Vinculin is a protein that helps link cell adhesions to the actin cytoskeleton, and the target here is a protostome sequence that may cover just one domain. The site is a long, mostly helical surface, rich in nonpolar side chains with some charged ones among them.

Target sequence: MDVIKAAQEISDAGAKLNSLAKQIGDESVESETKKDLFAYLQRITLYCQQLNITSRVKADVQQVGNELVVSGLESAMSLIQTARNLLNAVVLTVKAAYIASTKVFFCTIYLTKPKYYEILLKI

The starting binder has 66 residues, forming two helices joined by a loop: SKFEEFIEALKIFHDAFKFLLKAVPKDDDGDIKDEFDDLLDEWEELYDYLEFVFKFYDRFEDDDDD

Predicted structure:
């Protein structure tokens, strides 16, 4: 139960993040970074769906009872791996959104505040 | 602004992931948990760096200095 609810809350947060990241991408200069950003957003949706499926498998295992030890461990490992894949996709989305937004601001920052330009290049 | 909303959405997502990690049993040898904790640490570093960058842009948008 708690795992299923957590997966749903992550999916809701992921959908909100996707909407906002898409707005950042739409306002950026069209580039390869914008295309990468949109691909990462699709990964978030996919892994959220996989997370919900994996959380339901754990609930079904508790119902059976006779296979708790083996099925429980494999379900927990699969759920954690899916969550890891989703978090990694979010990290890539954040990095891509940063690059997409800073490409517009690089020219402005360079012209106005050049000392911060080197910090932004390190990403 | 939209960058502030983006940072808020990232924080909500981060809190939901921590909730999921607490809901999953941790009775393995810790390898998967350690990898997940490493990813959360990488995420927090990226979040802090993005917050720094977006505060810099916020200062630039308010740049009415004399």
């Amino acid at each position: 139960m708690d795992v299923i609810k957590a997966a749903q809350e992550i999916s809701d947060a992921g959908a909100k993040l996707n909407s906002l990241a898409k707005q950042i991408g739409d306002e950026s200069v069209e580039s390869e970074t914008k295309k990468d950003l949109f691909a990462y957003l699709q990964r978030i949706t996919l892994y959220c769906q996989q997370l919900n499926i994996t959380s339901r498998v754990k609930a079904d295992v508790q119902q059976v009872g006779n296979e708790l030890v083996v099925s429980g461990l494999e379900s927990a490992m699969s759920l954690i791996q899916t969550a890891r894949n989703l978090l990694n996709a979010v990290v890539l989305t954040v990095k891509a959104a940063y690059i997409a937004s800073t490409k517009v601001f690089f020219c402005t920052i360079y012209l106005t505040k050049p000392k911060y330009y080197e910090i932004l290049l390190k990403i | 602004s939209k960058f502030e909303e983006f940072i808020e959405a990232l924080k909500i997502f981060h809190d939901a992931f921590k909730f999921l990690l607490k809901a999953v049993p941790k009775d393995d040898d810790g390898d998967i948990k350690d990898e997940f904790d490493d990813l959360l640490d990488e995420w927090e570093e990226l979040y802090d760096y993005l917050e720094f960058v977006f505060k810099f842009y916020d200062r630039f948008e308010d740049d009415d200095d004399d």

All structures here are computed, and each binding outcome comes from scoring a predicted interface rather than from measurement. Every round makes substitutions in the current lead, initially the starting binder.

## Round 1: L20V, F56M

What happens when the binder takes L20V and F56M? It is predicted to bind more weakly. L20, in the first helix, rested against target A6 and I10, while F56, in the second, met target K113 and Y116. The variant cannot be placed reliably, so lost nonpolar bulk is only a possible cause.

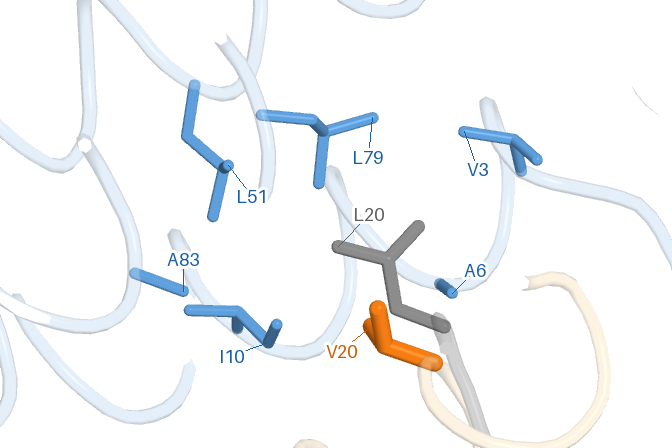
L20V near target A6, I10 and L79, with the old side chain gray, the new one orange and target residues blue. In every panel, a dashed line is a polar contact in that particular model; the text follows the consensus of the predictions, so the two can differ.

## Round 2: E5V, A16M, P25W

How do E5V, A16M and P25W fare? Predicted affinity falls. Binder E5 touched target L20, A16 sat against target I10, and the loop's P25 had no regular partner. Methionine might crowd a spot that suits alanine, but the variant's position is too uncertain to tell.

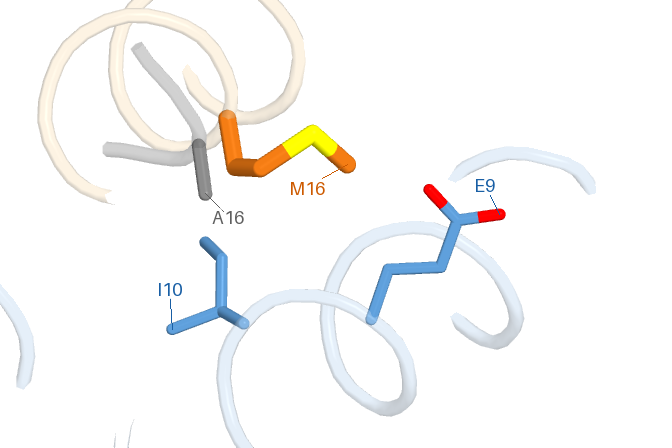
A16M beside target E9 and I10.

## Round 3: E35W, F52V, F56Y

What about E35W, F52V and F56Y, all in the second helix? The variant ranks lower. Tryptophan cannot form the salt bridge E35 made with target R84, and tyrosine adds a hydroxyl where F56 met target K113 and Y116. F52 had no lasting contact. Without a trustworthy pose, the cause stays open.

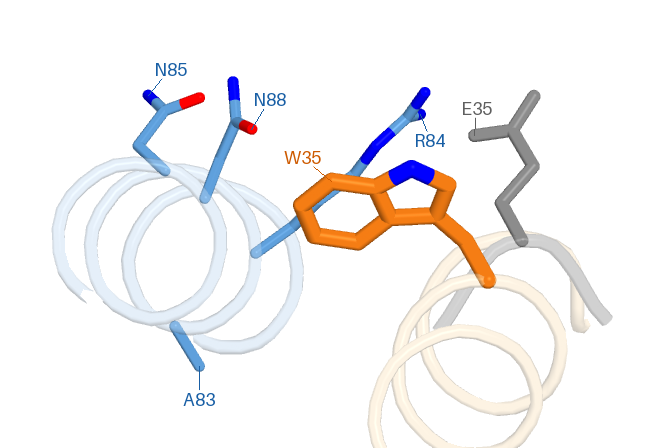
E35W near target R84 and N88, with the variant laid onto the earlier pose.

## Round 4: F13H, R59L

Where do F13H and R59L leave the design? It scores below the current lead, with no clear binding arrangement. Binder F13 lay among target I10, A13, G14, L86 and V90, whereas R59 had no steady partner. A polar histidine plausibly suits that greasy pocket poorly, though it is not tested alone.

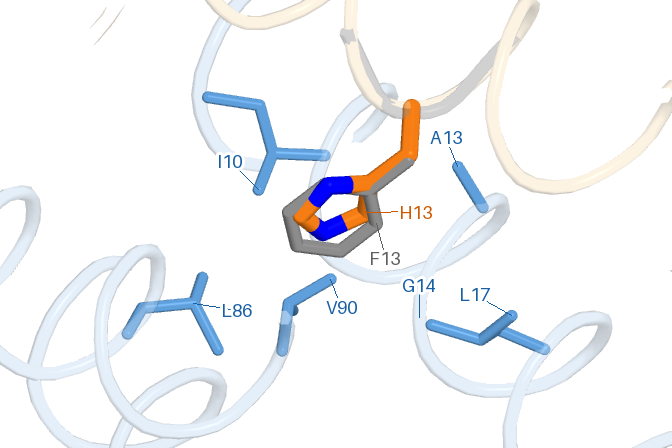
F13H among target I10, A13, L86 and V90.

## Round 5: E35D, Y49L

What follows from E35D and Y49L? The pair is predicted to diminish binding. Aspartate keeps the charge of binder E35 but has less reach toward target R84, and leucine removes the ring that covered target I119 and I123. No dependable pose shows whether either matters.

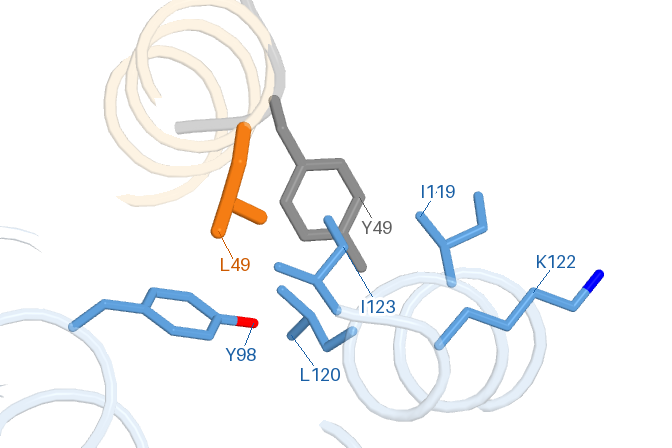
Y49L near target I119 and I123.

## Round 6: A16V, D63R

How does the binder respond to A16V and D63R? Its predicted affinity drops, and its placement becomes uncertain. D63 made no consistent contact, but A16 faced target I10. Both larger residues tried at 16 appear in weaker-scoring designs, which hints at limited room without proving it.

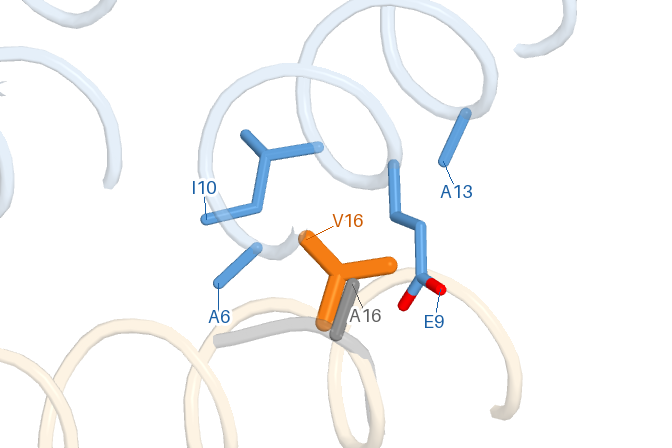
A16V near target E9 and I10, with the variant laid onto the earlier pose.

## Round 7: L10M, E35Q

What do L10M and E35Q do? Predicted binding is about unchanged, so the starting binder remains the current lead. Binder M10 touches target L17 and V94 just as leucine did. Q35 still leans against target R84 but loses the salt bridge, suggesting that this charge pair is dispensable here.

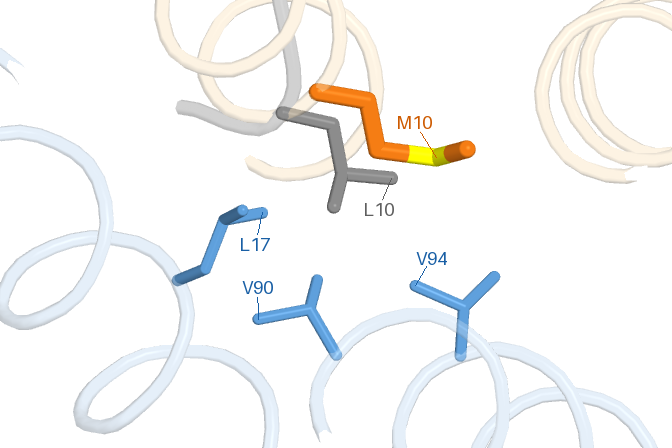
L10M beside target L17, V90 and V94.

## Round 8: L20F, D28E, L40E

What comes of L20F, D28E and L40E? The variant is predicted to bind more tightly, and all three are carried forward. Binder F20 keeps target A6 and I10 and also reaches L51, L79 and A83, as the binder shifts position. In the loop, E28 loses a faint touch with target L73, and in the second helix E40 gives up leucine's contact with target L87. The ring filling more nonpolar space is the likeliest explanation.

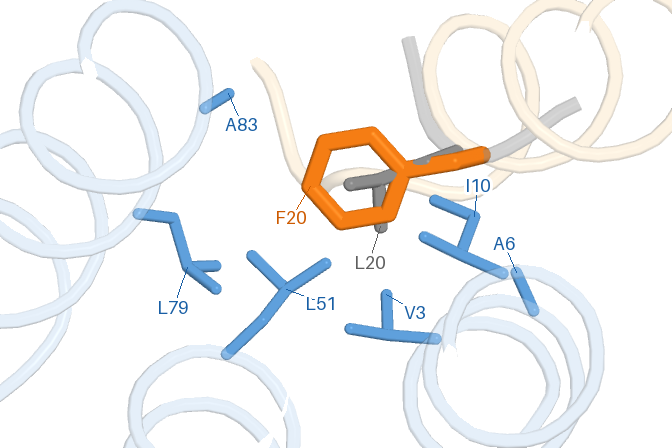
L20F among target A6, I10, L51, L79 and A83.

## Round 9: F20K, F36Y, F56L

How do F20K, F36Y and F56L compare? They rank below the current lead, and no convincing complex emerges. Lysine brings a charge to the nonpolar pocket that binder F20 filled, which is probably costly. Tyrosine also adds a polar group where F36 met target I80, while F56 had no stable contact by this stage.

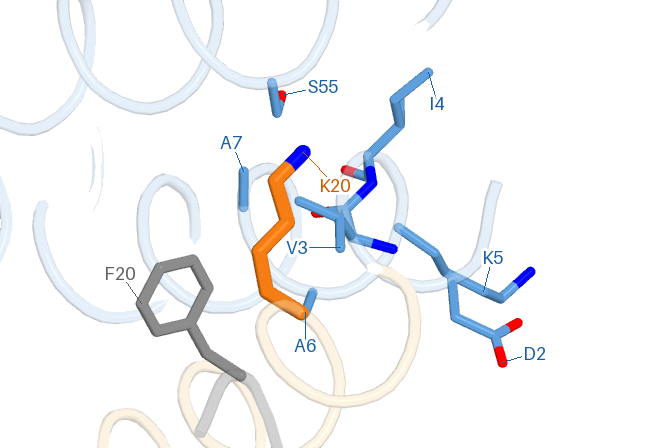
F20K near target V3, A6 and S55, with the variant laid onto the earlier pose.

## Round 10: E5Y, A9M, I32V

What is the effect of E5Y, A9M and I32V? Predicted affinity declines. Binder Y5 still meets target L20, and M9 adds that same leucine to its contacts with target K16 and L17. At the start of the second helix, the shorter V32 keeps target A76 but loses L73. That loss may contribute, though the contacts give no clear explanation.

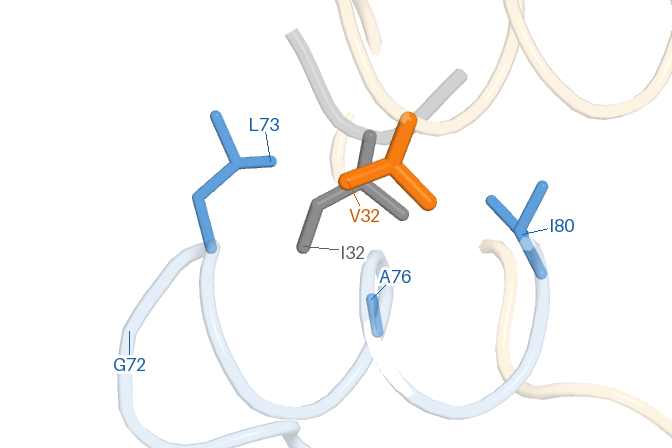
I32V near target L73, A76 and I80.

## Round 11: L10A, F13W

What happens with L10A and F13W in the first helix? The design is predicted to bind much more tightly and becomes the current lead. Binder W13 keeps target I10, A13, L86 and V90, and trades L17 for L87. A10 only grazes target L17 and leaves V94. Shrinking this neighbor a helical turn away may make room for the larger ring, but the pair is not separated.

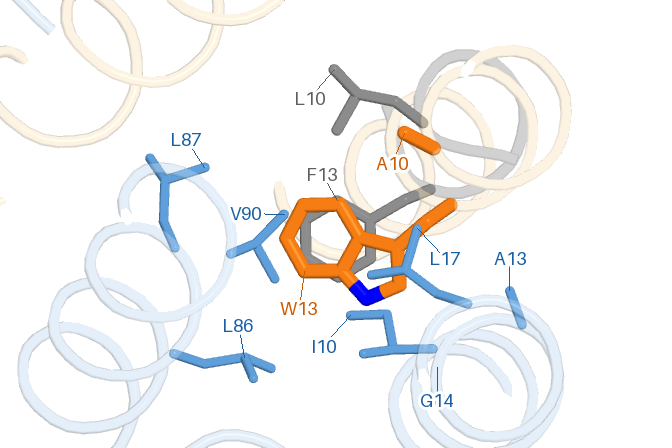
F13W and L10A near target I10, L17, L86, L87 and V90.

## Round 12: D31E, E45K

How do D31E and E45K turn out? The variant scores far below the current lead. Binder D31 only brushed target M77, and E45 target K122 and I123; neither replacement holds a contact. The binder shifts, and its F17 loses target I10. Repulsion between K45 and target K122 is conceivable, but these marginal contacts hardly explain so large a fall.

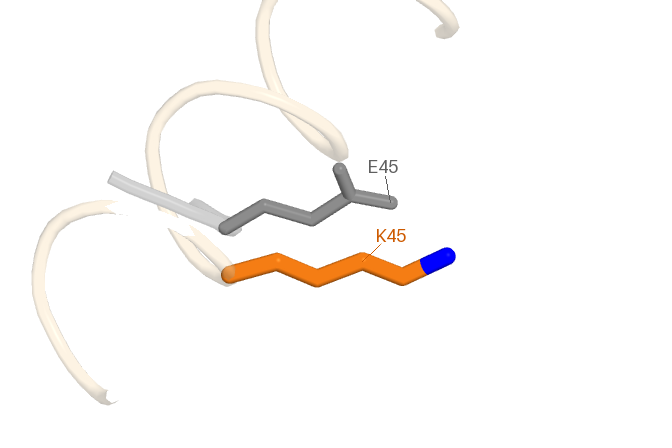
E45K, with the old binder laid onto the new pose and no target residue close enough to draw.

## Round 13: F60L, D64F

What do F60L and D64F bring to the binder's tail? Predicted affinity rises, and both are kept. Neither old residue was consistently touching the target. Now L60 meets target F105 and I109, F64 meets target F105 and T108, and binder Y57 and E61 also reach that phenylalanine. Covering its ring with nonpolar side chains probably extends the interface.

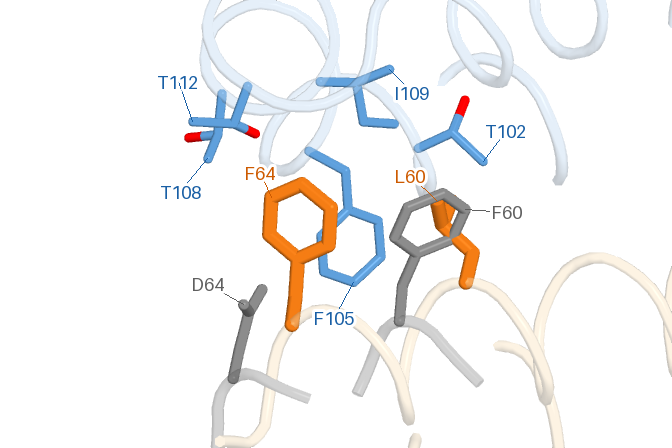
F60L and D64F near target F105, T108 and I109.

## Round 14: W13F, E42R, F64I

Where do W13F, E42R and F64I land? They are predicted to diminish binding sharply. Binder F13 gains target G14 and L17 but loses L87. R42 replaces a salt bridge to target R84 with a hydrogen bond to N88, and I64 keeps target F105 but loses T108. With A10 still in place, phenylalanine may underfill the pocket, although any of the three could contribute.

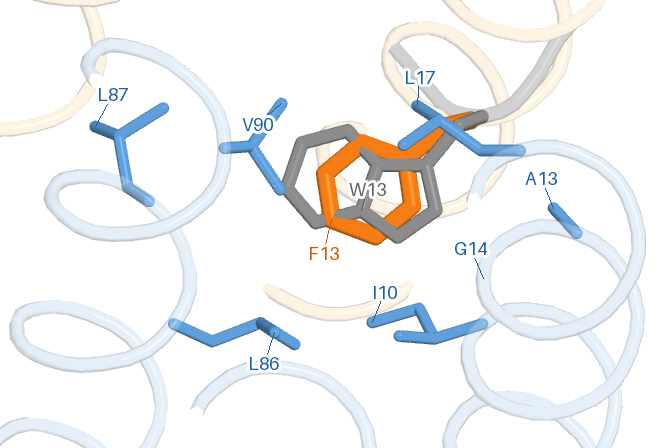
W13F among target I10, L17, L86, L87 and V90.

## Round 15: P25K, D31R

What results from P25K and D31R? The variant ranks about level with the current lead and is not kept. Binder K25 loses proline's contacts with target K58 and A76, and R31 skims target V69 and L73 instead of M77. Binder D27 gains a salt bridge to target K58 while E35 loses its bridge to target R84, so gains and losses may cancel.

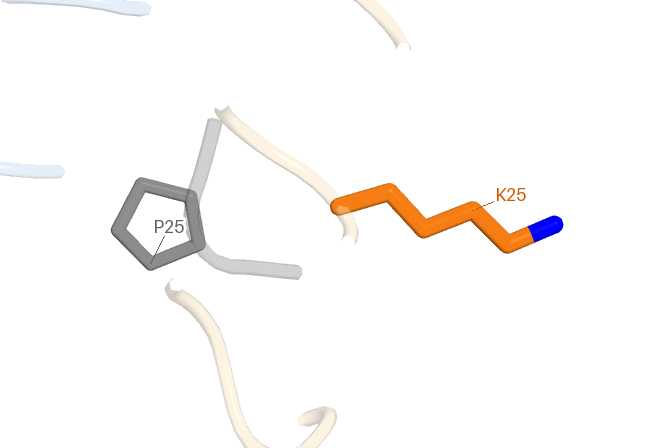
P25K, with the old binder laid onto the new pose and no target residue close enough to draw.

## Round 16: F19D, D27E, I32F

How does the design fare with F19D, D27E and I32F? It is predicted to bind more tightly, and the substitutions are kept. Binder F32 spreads over target A76, M77 and I80, where isoleucine met only M77. The loop's E27 reaches target L73 and A76, which aspartate did not. D19 replaces a ring that scarcely met the target and puts a negative charge near target E9, so the added coverage presumably outweighs any repulsion.

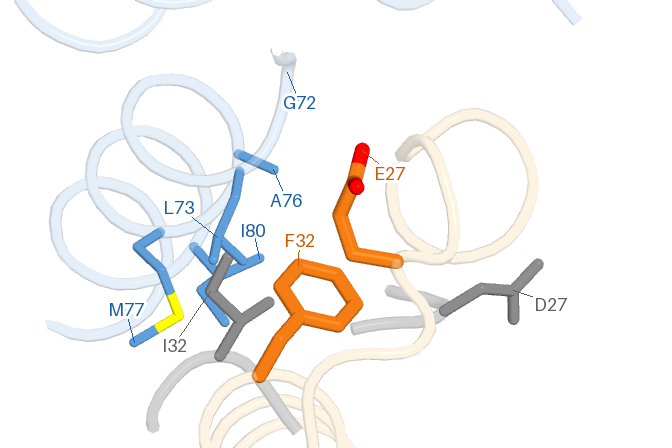
I32F and D27E near target L73, A76, M77 and I80.

## What this target favors

The best design combines the substitutions of rounds 8, 11, 13 and 16, and ranks far above the start with a confidently predicted interface: SKFEEFIEAAKIWHDAFKDFLKAVPKEEDGDFKDEFDDLEDEWEELYDYLEFVFKFYDRLEDDFDD

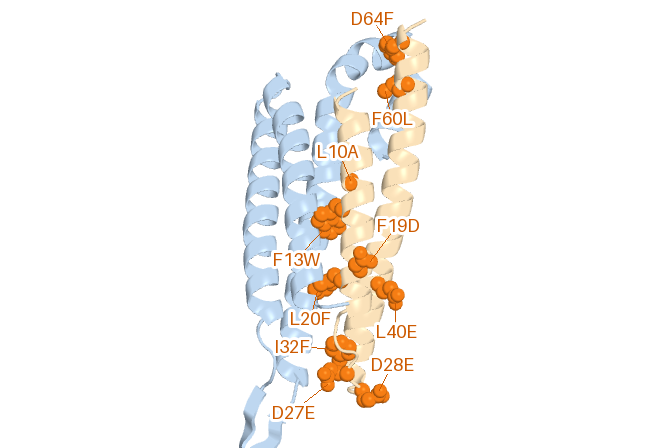
The final complex, with the target pale blue, the binder pale orange and side chains changed from the start as orange spheres.

The predictions favor large nonpolar side chains along the binder's first helix: F6 against target L17 and V94, W13 between target I10, L86 and L87, F17 beside target A83, and F20 reaching target L51 and L79. Small alanines remain at binder positions 10 and 16.

Along the second helix, they favor an aromatic ring at 32 over target M77 and I80, and leucine at 60 with phenylalanine at 64 around target F105. Binder F56 and Y57 add contacts near target Y98 and T102. Glutamates at 35 and 42 pair with target R84, though glutamine was tolerated at 35 in the starting binder.

The predictions argue against smaller or polar residues at binder positions 13 and 20, extra bulk at 16, and the D31E and E45K pair. Because substitutions always came in groups, these preferences for individual positions remain inferences.